The target is subunit F of an ATP synthase from Eubacteriales, possibly a single domain of it. Its binding site spans a short strand, the following loop and one face of a helix, where nonpolar side chains lie among charged ones.

Target sequence: MKMHVISKSNDVLAGFRLAGVVGTNVRNEKQLEDCLELLLGDSDTGIILISQDVYEMGKDIIARRMRDRRLPLLVTIE

Starting antibody Fv: VH: EVQLVQSGAEVKKPGSSVKVSCKASGYTFTIHLIHWVRQAPGQGLEWIGYIYLQNGRTKYAQKFQGRVTLTSDKSTSTAYMELSSLRSEDTAVYYCARQNFDIWSLDVWGQGTTVTVSS VL: DIQMTQSPSSLSASVGDRVTITCRASEHIDTSLSWYQQKPGKVPKLLIYNADDLEEGVPSRFSGSGSGTDFTLTISSLQPEDVATYYCQHSLYLRLTFGQGTRLEIK

Predicted complex (target, then binder):
């Protein structure tokens, strides 16, 4: 089970990459939806770390795509 | 050191199938998309489809739906494209390319595999 | 499917000229647009991603602009090694569509 980080910030993504956590740069709702499309189909991803600004931008998309799912766990980071 | 190395050129007869391989090295294969793109002689780039190597999810351009199959082997870090019912207009260079999650663009391209369909 | 239309289909310019190539998407794609350069006999090479971000190692004379449906690739001072075909491409909805290409030659 692995973690995946989603952020608009290159510095945040770089920091997680040094810790061995793969991430995706997401700047708009359409990219977030594409990112979730891939990650929610991935049985290896158990935790999605999402920056607060991306969460607020896409909370309707997140609610729709995460409905009725137990995994992956979504955890906001600041 | 990030590379995509494709299998060699193929000469095929109409009606047959071709399977092209694309071996990845220098990065974690399973967390990226591999796209397939072709280019007929003197023509532009044409998207065929992708495979998400972690879970085998695929998406195909409508033009190729029903004739193309994308597969992968995680143990060898290799993606495959099979195109069936070949016709002369399928003569092209076939590329694999990676779309990484950081930039959403095709940043690494294979060297291309020439497929020639002739009677 | 989102269609990408490039203009012009081909052009000739002199070394040192400012060159502009445009790309129009059939629907709004935000900044999800990339530019590629393909020299004769070579594989395509990424120049610009996210509409205006320059890929590592690409000369600073290349720049991109635009958002929504209209996008531009600019070469501020054309060099002989810039002879190539240029393609725009969108990546929304996990689908890719390329423009038809713009062939650039030196006069």
């Amino acid at each position: 089970m692995k973690m995946h980080v989603i952020s608009k910030s290159n510095d945040v993504l770089a920091g997680f990459r040094l810790a061995g956590v793969v991430g995706t740069n997401v700047r708009n709702e359409k990219q977030l939806e594409d990112c979730l499309e891939l990650l929610l189909g991935d049985s290896d991803t158990g935790i999605i770390l999402i920056s607060q600004d991306v969460y607020e931008m896409g909370k309707d998309i997140i609610a729709r795509r995460m409905r009725d799912r137990r995994l992956p766990l979504l955890v906001t980071i600041e | 050191e990030v590379q995509l190395v494709q299998s060699g050129a193929e000469v095929k007869k109409p009606g047959s199938s071709v399977k092209v391989s694309c071996k990845a090295s220098g990065y974690t294969f399973t967390i990226h998309l591999i796209h397939w793109v072709r280019q007929a002689p003197g023509q532009g780039l044409e998207w065929i489809g992708y495979i998400y190597l972690q879970n085998g999810r695929t998406k195909y351009a409508q033009k190729f739906q029903g004739r193309v199959t994308l597969t992968s082997d995680k143990s060898t870090s290799t993606a495959y494209m099979e195109l069936s019912s070949l016709r002369s207009e399928d003569t092209a260079v076939y590329y694999c390319a990676r779309q990484n999650f950081d930039i959403w663009s095709l940043d690494v391209w294979g060297q291309g595999t020439t497929v020639t369909v002739s009677s | 499917d989102i269609q990408m239309t490039q203009s012009p289909s081909s052009l000739s310019a002199s070394v040192g000229d400012r060159v502009t190539i445009t790309c129009r998407a059939s629907e709004h794609i935000d900044t999800s647009l990339s530019w590629y350069q393909q020299k004769p006999g070579k594989v395509p090479k990424l120049l610009i991603y996210n509409a205006d971000d320059l890929e590592e190692g690409v000369p600073s004379r290349f720049s991109g602009s635009g958002s929504g449906t209209d996008f531009t690739l600019t070469i501020s001072s054309l060099q002989p090694e810039d002879v190539a075909t240029y393609y725009c491409q969108h990546s929304l909805y996990l689908r890719l569509t390329f423009g038809q290409g713009t062939r650039l030659e030196i006069k």

Heavy- and light-chain residues carry the prefixes H: and L: and are numbered sequentially along each chain; target residues have no prefix. All structures and binding outcomes here are computed, and none is measured. Each variant is built on the running best, initially the starting Fv.

The first mutation is L:T31D in CDR-L1, where the threonine makes no steady contact with the target. Once it is introduced, the predicted interaction strengthens. The aspartate forms a salt bridge with R27 in the target's loop, and H:I31 gains contact with H4. Pairing an idle position with a nearby charge probably explains the gain, and this variant becomes the running best.

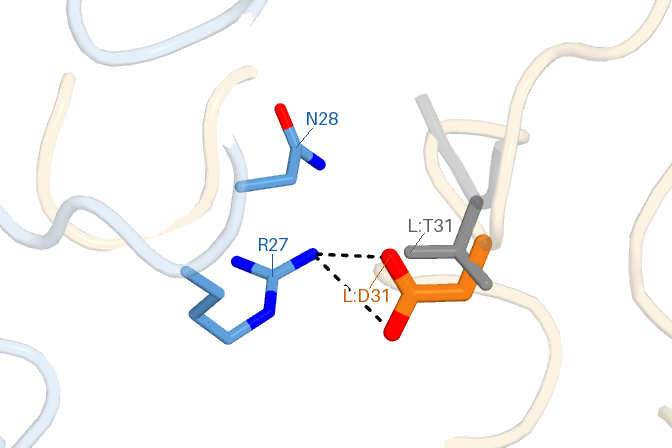
L:T31D near R27 and N28, with the old side chain gray, the new one orange and target residues blue. Each close-up shows one of several predicted models, with close polar atoms joined by dashes; the text counts only contacts that most of the models share.

H:Y52N replaces a CDR-H2 tyrosine that grazes L38 and D42. When it is introduced, the modelled complex is weaker. Asparagine only brushes L38, and H:R57 loses its salt bridge to E37. The ring may support the surrounding interface in a way that a small amide cannot.

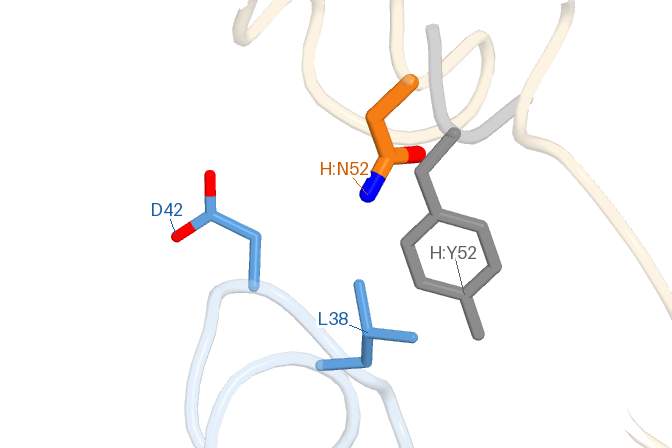
H:Y52N beside L38 and D42.

L:D31W exchanges the aspartate paired with R27 for tryptophan. My read of the prediction is a probable loss in affinity. The indole lies against R27 and N28, while L:N50 loses its hold on R27. Although L:D53 now pairs with the arginine, bulk at position 31 seems a poor substitute for charge.

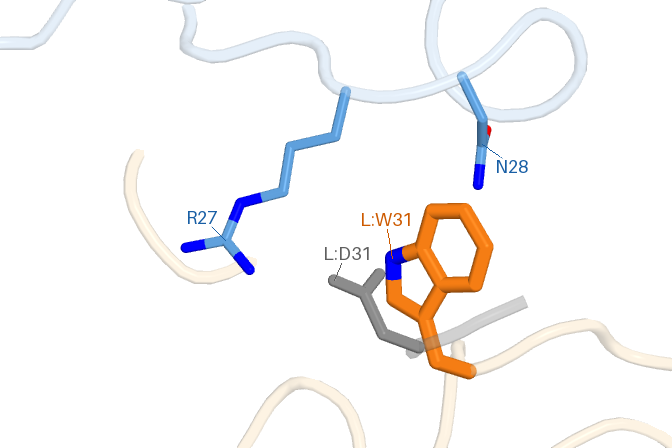
L:D31W beside R27 and N28.

L:Y93L alters a CDR-L3 residue that hydrogen-bonds to D34 through its backbone. Relative to the running best, it is predicted to be neutral for binding. Leucine keeps that bond, which suggests the ring contributes little. The mutation is not retained.

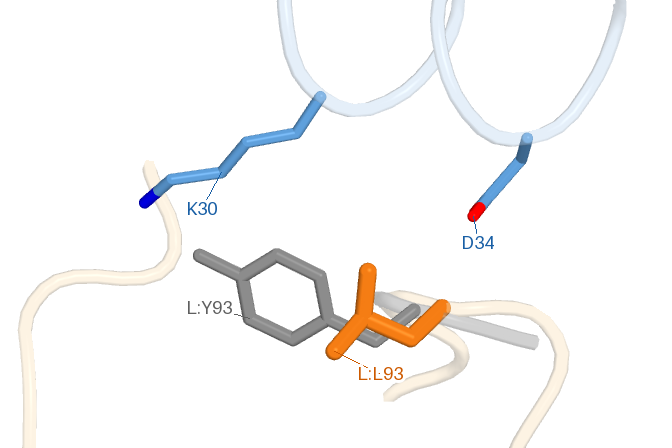
L:Y93L near K30 and D34.

H:L33I + H:D102F + L:L92I changes a leucine against L38, a CDR-H3 aspartate skimming N10, L13, G23 and N25, and a leucine against K30. By the prediction, this variant should bind far less tightly than the running best. Both isoleucines keep their predecessors' partners and the phenylalanine meets L13 and R17, but L:L94 loses contact with E37. The contacts do not explain so large a loss, and no single mutation can be blamed.

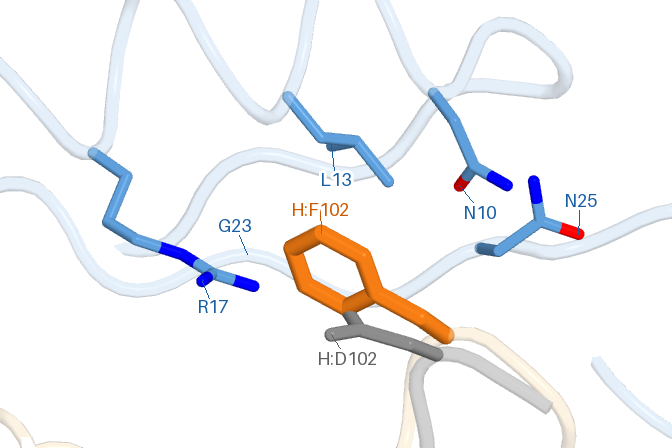
H:D102F among N10, L13, R17, G23 and N25.

L:L94K replaces a CDR-L3 leucine that rests against D34, E37 and L38 and bonds to D34 through its backbone. Once lysine is introduced, the computed interaction weakens. It still touches D34 and forms a salt bridge with E37, but the backbone bond and the L38 contact disappear. An exposed ion pair apparently cannot repay the loss of leucine's fit against the helix.

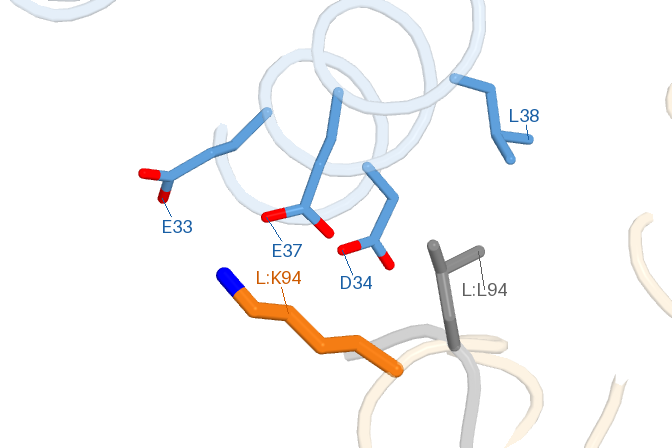
L:L94K beside E33, D34, E37 and L38.

H:D102N removes the charge from the aspartate lying loosely by N10, L13, G23 and N25. With it, the predicted complex is no different in strength. Asparagine brushes the same residues and R17, so the charge seems dispensable in this setting. The aspartate stays.

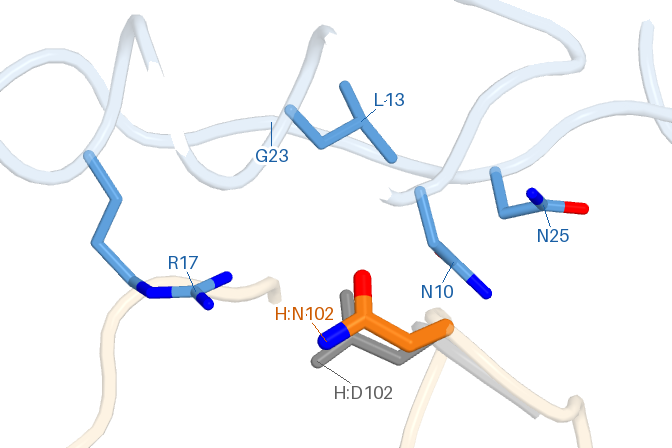
H:D102N among N10, L13, R17, G23 and N25.

L:N50F changes a CDR-L2 asparagine that touches and hydrogen-bonds to R27. I read the modelled result as a probable loss in affinity. Phenylalanine contacts N25 and R27 but cannot make the hydrogen bond, and a new bridge from L:D53 to R27 does not appear to compensate. As at L:31, the arginine seems to prefer a polar partner to a ring.

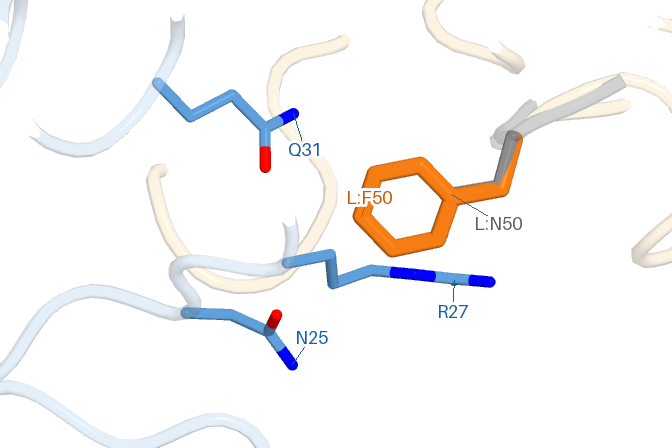
L:N50F near N25, R27 and Q31.

L:Y93D returns to the tyrosine whose backbone bonds to D34. It is predicted to be beneficial for binding relative to the running best. The new aspartate sits close to the like-charged D34, so its own contacts do not explain the gain. The pose shifts, however: H:I31 reaches T24, and the backbones of H:D102 and L:S91 bond to N10 and Q31, while L:H28 and L:D30 release K30. This resettling may be responsible, and the mutation is carried forward.

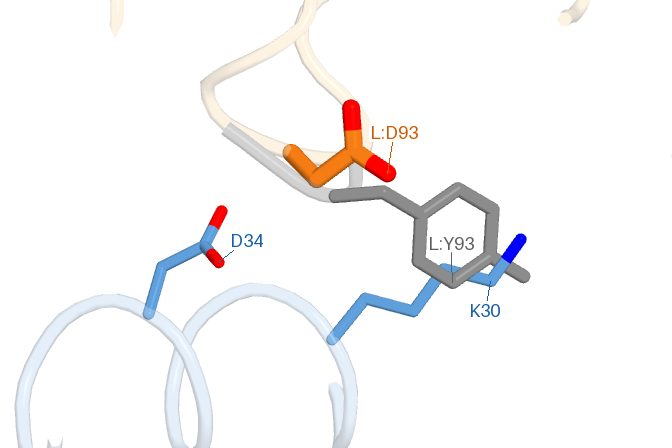
L:Y93D near K30 and D34, with the old binder laid onto the new pose.

L:D30S changes a CDR-L1 aspartate that now only grazes N28. The variant is expected to bind as well as the running best. Serine makes no steady contact, consistent with a position that has become peripheral, and it is not adopted.

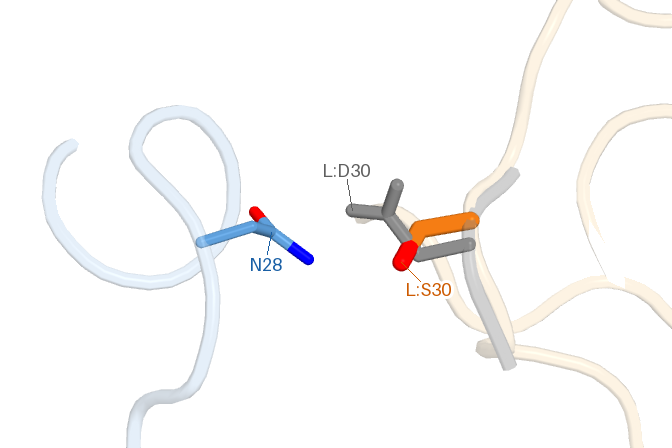
L:D30S near N28.

L:L94M replaces the leucine that lies against D34 and bonds to it through the backbone. Once methionine is introduced, the predicted interaction weakens sharply. It keeps both contacts and adds L38, while H:F29 loses G20. These changes hardly account for the size of the drop; leucine's particular branched shape may matter.

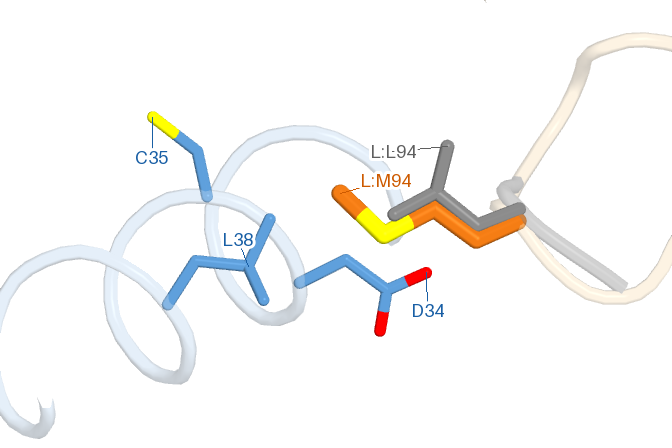
L:L94M beside D34, C35 and L38.

H:N55D alters a CDR-H2 asparagine hydrogen-bonded to the backbone of G41, at the end of the helix. With this mutation, the computed complex is weaker. The bond is lost, and H:R57 leaves E37 for L38 and G41. Aspartate cannot donate a hydrogen bond to a backbone carbonyl and brings negative charge near D42, either of which could be costly.

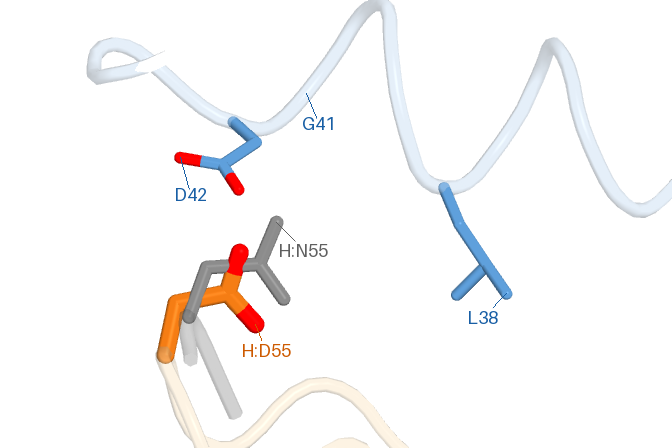
H:N55D near L38, G41 and D42.

H:Y52F + H:R57I + L:D93S changes a tyrosine that now touches L38 and bonds to D42, an arginine bridged to E37, and the aspartate near D34. My read of the prediction is a probable gain in affinity. Phenylalanine and isoleucine both settle against L38, and serine only brushes K30 and D34. H:N55 adds a bond to the L38 backbone, and H:F101 and H:W104 reach C35. A more nonpolar enclosure for L38 plausibly outweighs the lost polar contacts, though this variant alone cannot apportion credit. All three mutations enter the running best.

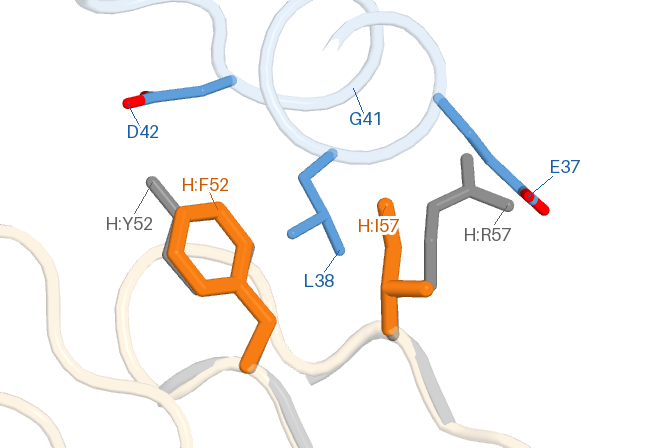
H:R57I and H:Y52F around E37, L38, G41 and D42.

H:F101S + H:D102T + L:L94V alters three well-engaged residues. The phenylalanine covers T24, C35 and L38 and pairs backbones with N25, the aspartate now bonds to N10 and bridges to R17, and the leucine holds D34. The combination is predicted to be strongly detrimental relative to the running best. Serine keeps T24 and N25 and bonds to the G23 backbone, but gives up C35 and L38. Threonine loses the salt bridge, while valine retains the D34 contacts. Uncovering the nonpolar patch is a plausible cause, but any of the three may contribute.

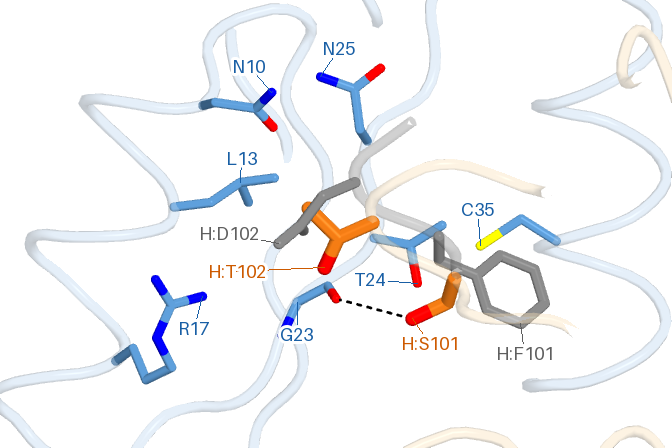
H:F101S and H:D102T near N10, L13, R17, G23, T24, N25 and C35.

L:S93D restores aspartate where serine lightly touches K30 and D34. In the model, this variant should bind as well as the running best. Aspartate contacts K30 but again lies near the negative D34, and the two effects may cancel. Serine stays, and the tie suggests that the earlier gain came from H:Y52F + H:R57I.

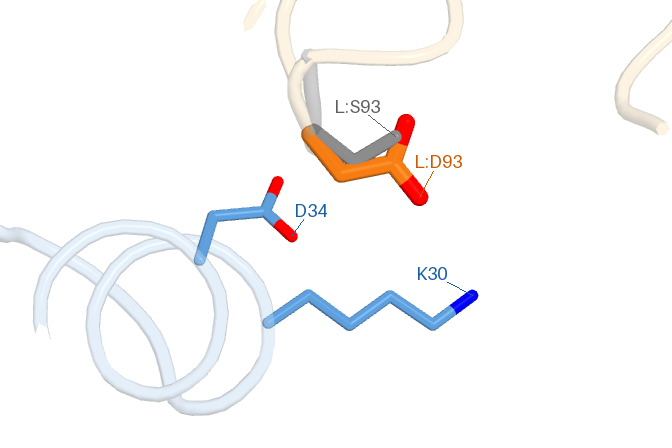
L:S93D beside K30 and D34.

L:L94S shortens the leucine that rests on D34 and bonds to it through the backbone. Once it is introduced, the modelled interaction weakens greatly. The backbone bond survives, but the side-chain contact goes, and H:F101 and H:W104 both lose C35. Leucine may therefore help seat CDR-H3 as well as supplying its own contact.

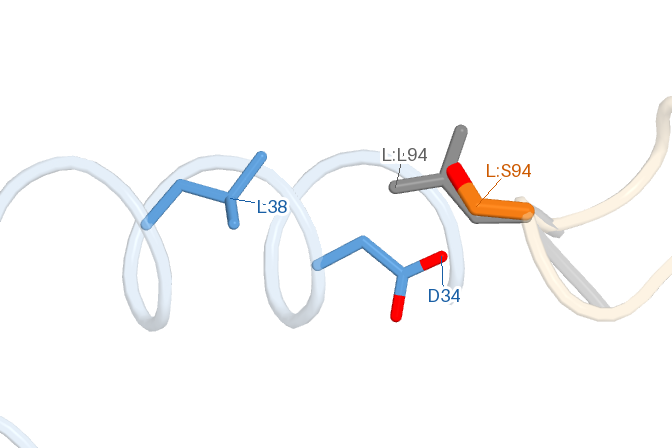
L:L94S near D34 and L38.

H:F52L + L:D31T + L:S32D changes the ring against L38, the aspartate paired with R27, and a serine skimming N28 and Q31. With these mutations, the predicted complex is weaker. Leucine still meets L38, threonine makes no steady contact, and L:D32 takes over the bridge to R27 while bonding to N28. H:F29 loses R17 and G20, and H:I31 loses T24. The smaller side chain or the relocated charge may disturb the pose, but their effects cannot be separated.

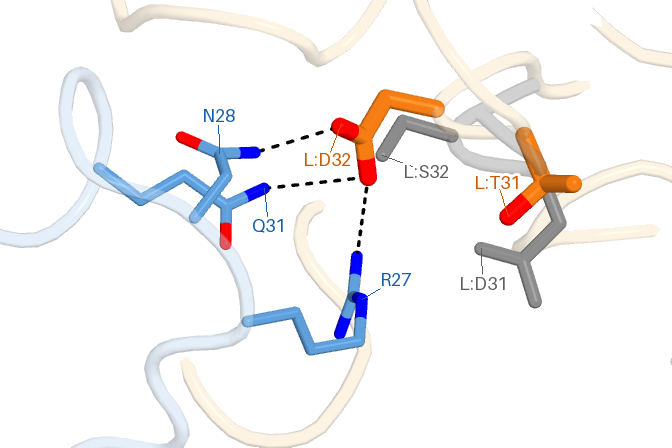
L:S32D and L:D31T near R27, N28 and Q31.

The best design overall differs from the start by H:Y52F + H:R57I + L:T31D + L:Y93S. It is predicted to bind far better than the starting Fv, with a confidently modelled interface.

Its sequence: VH: EVQLVQSGAEVKKPGSSVKVSCKASGYTFTIHLIHWVRQAPGQGLEWIGYIFLQNGITKYAQKFQGRVTLTSDKSTSTAYMELSSLRSEDTAVYYCARQNFDIWSLDVWGQGTTVTVSS VL: DIQMTQSPSSLSASVGDRVTITCRASEHIDDSLSWYQQKPGKVPKLLIYNADDLEEGVPSRFSGSGSGTDFTLTISSLQPEDVATYYCQHSLSLRLTFGQGTRLEIK

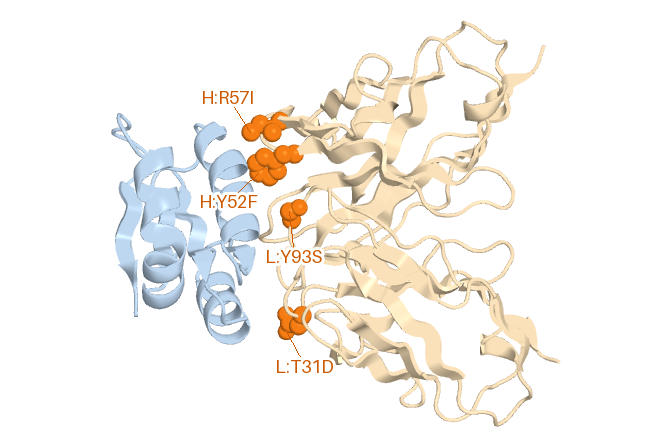
The whole final complex, with the target pale blue, the binder pale orange and the side chains that differ from the start as orange spheres.

The predictions favor a nonpolar cover over T24, C35 and L38. H:L33, H:F52, H:I57 and H:F101 surround L38, while H:F101 and H:W104 reach C35 and hydrogen-bond to the N25 backbone. They also favor leucine at L:94 against D34, where every replacement tried, alone or in combination, lowers predicted binding.

Around that core, the modelled preference is for well-placed polar groups: aspartate at L:31 and asparagine at L:50 for R27, and asparagine at H:55 for the backbone at the helix end. L:30 and L:93 are more tolerant, with aspartate and serine about equal at each. The changes to avoid, on these predictions, are aromatic rings in place of R27's polar partners, a negative charge at H:55, shrinking the rings near L38, and trading the fit of L:L94 for an extra salt bridge.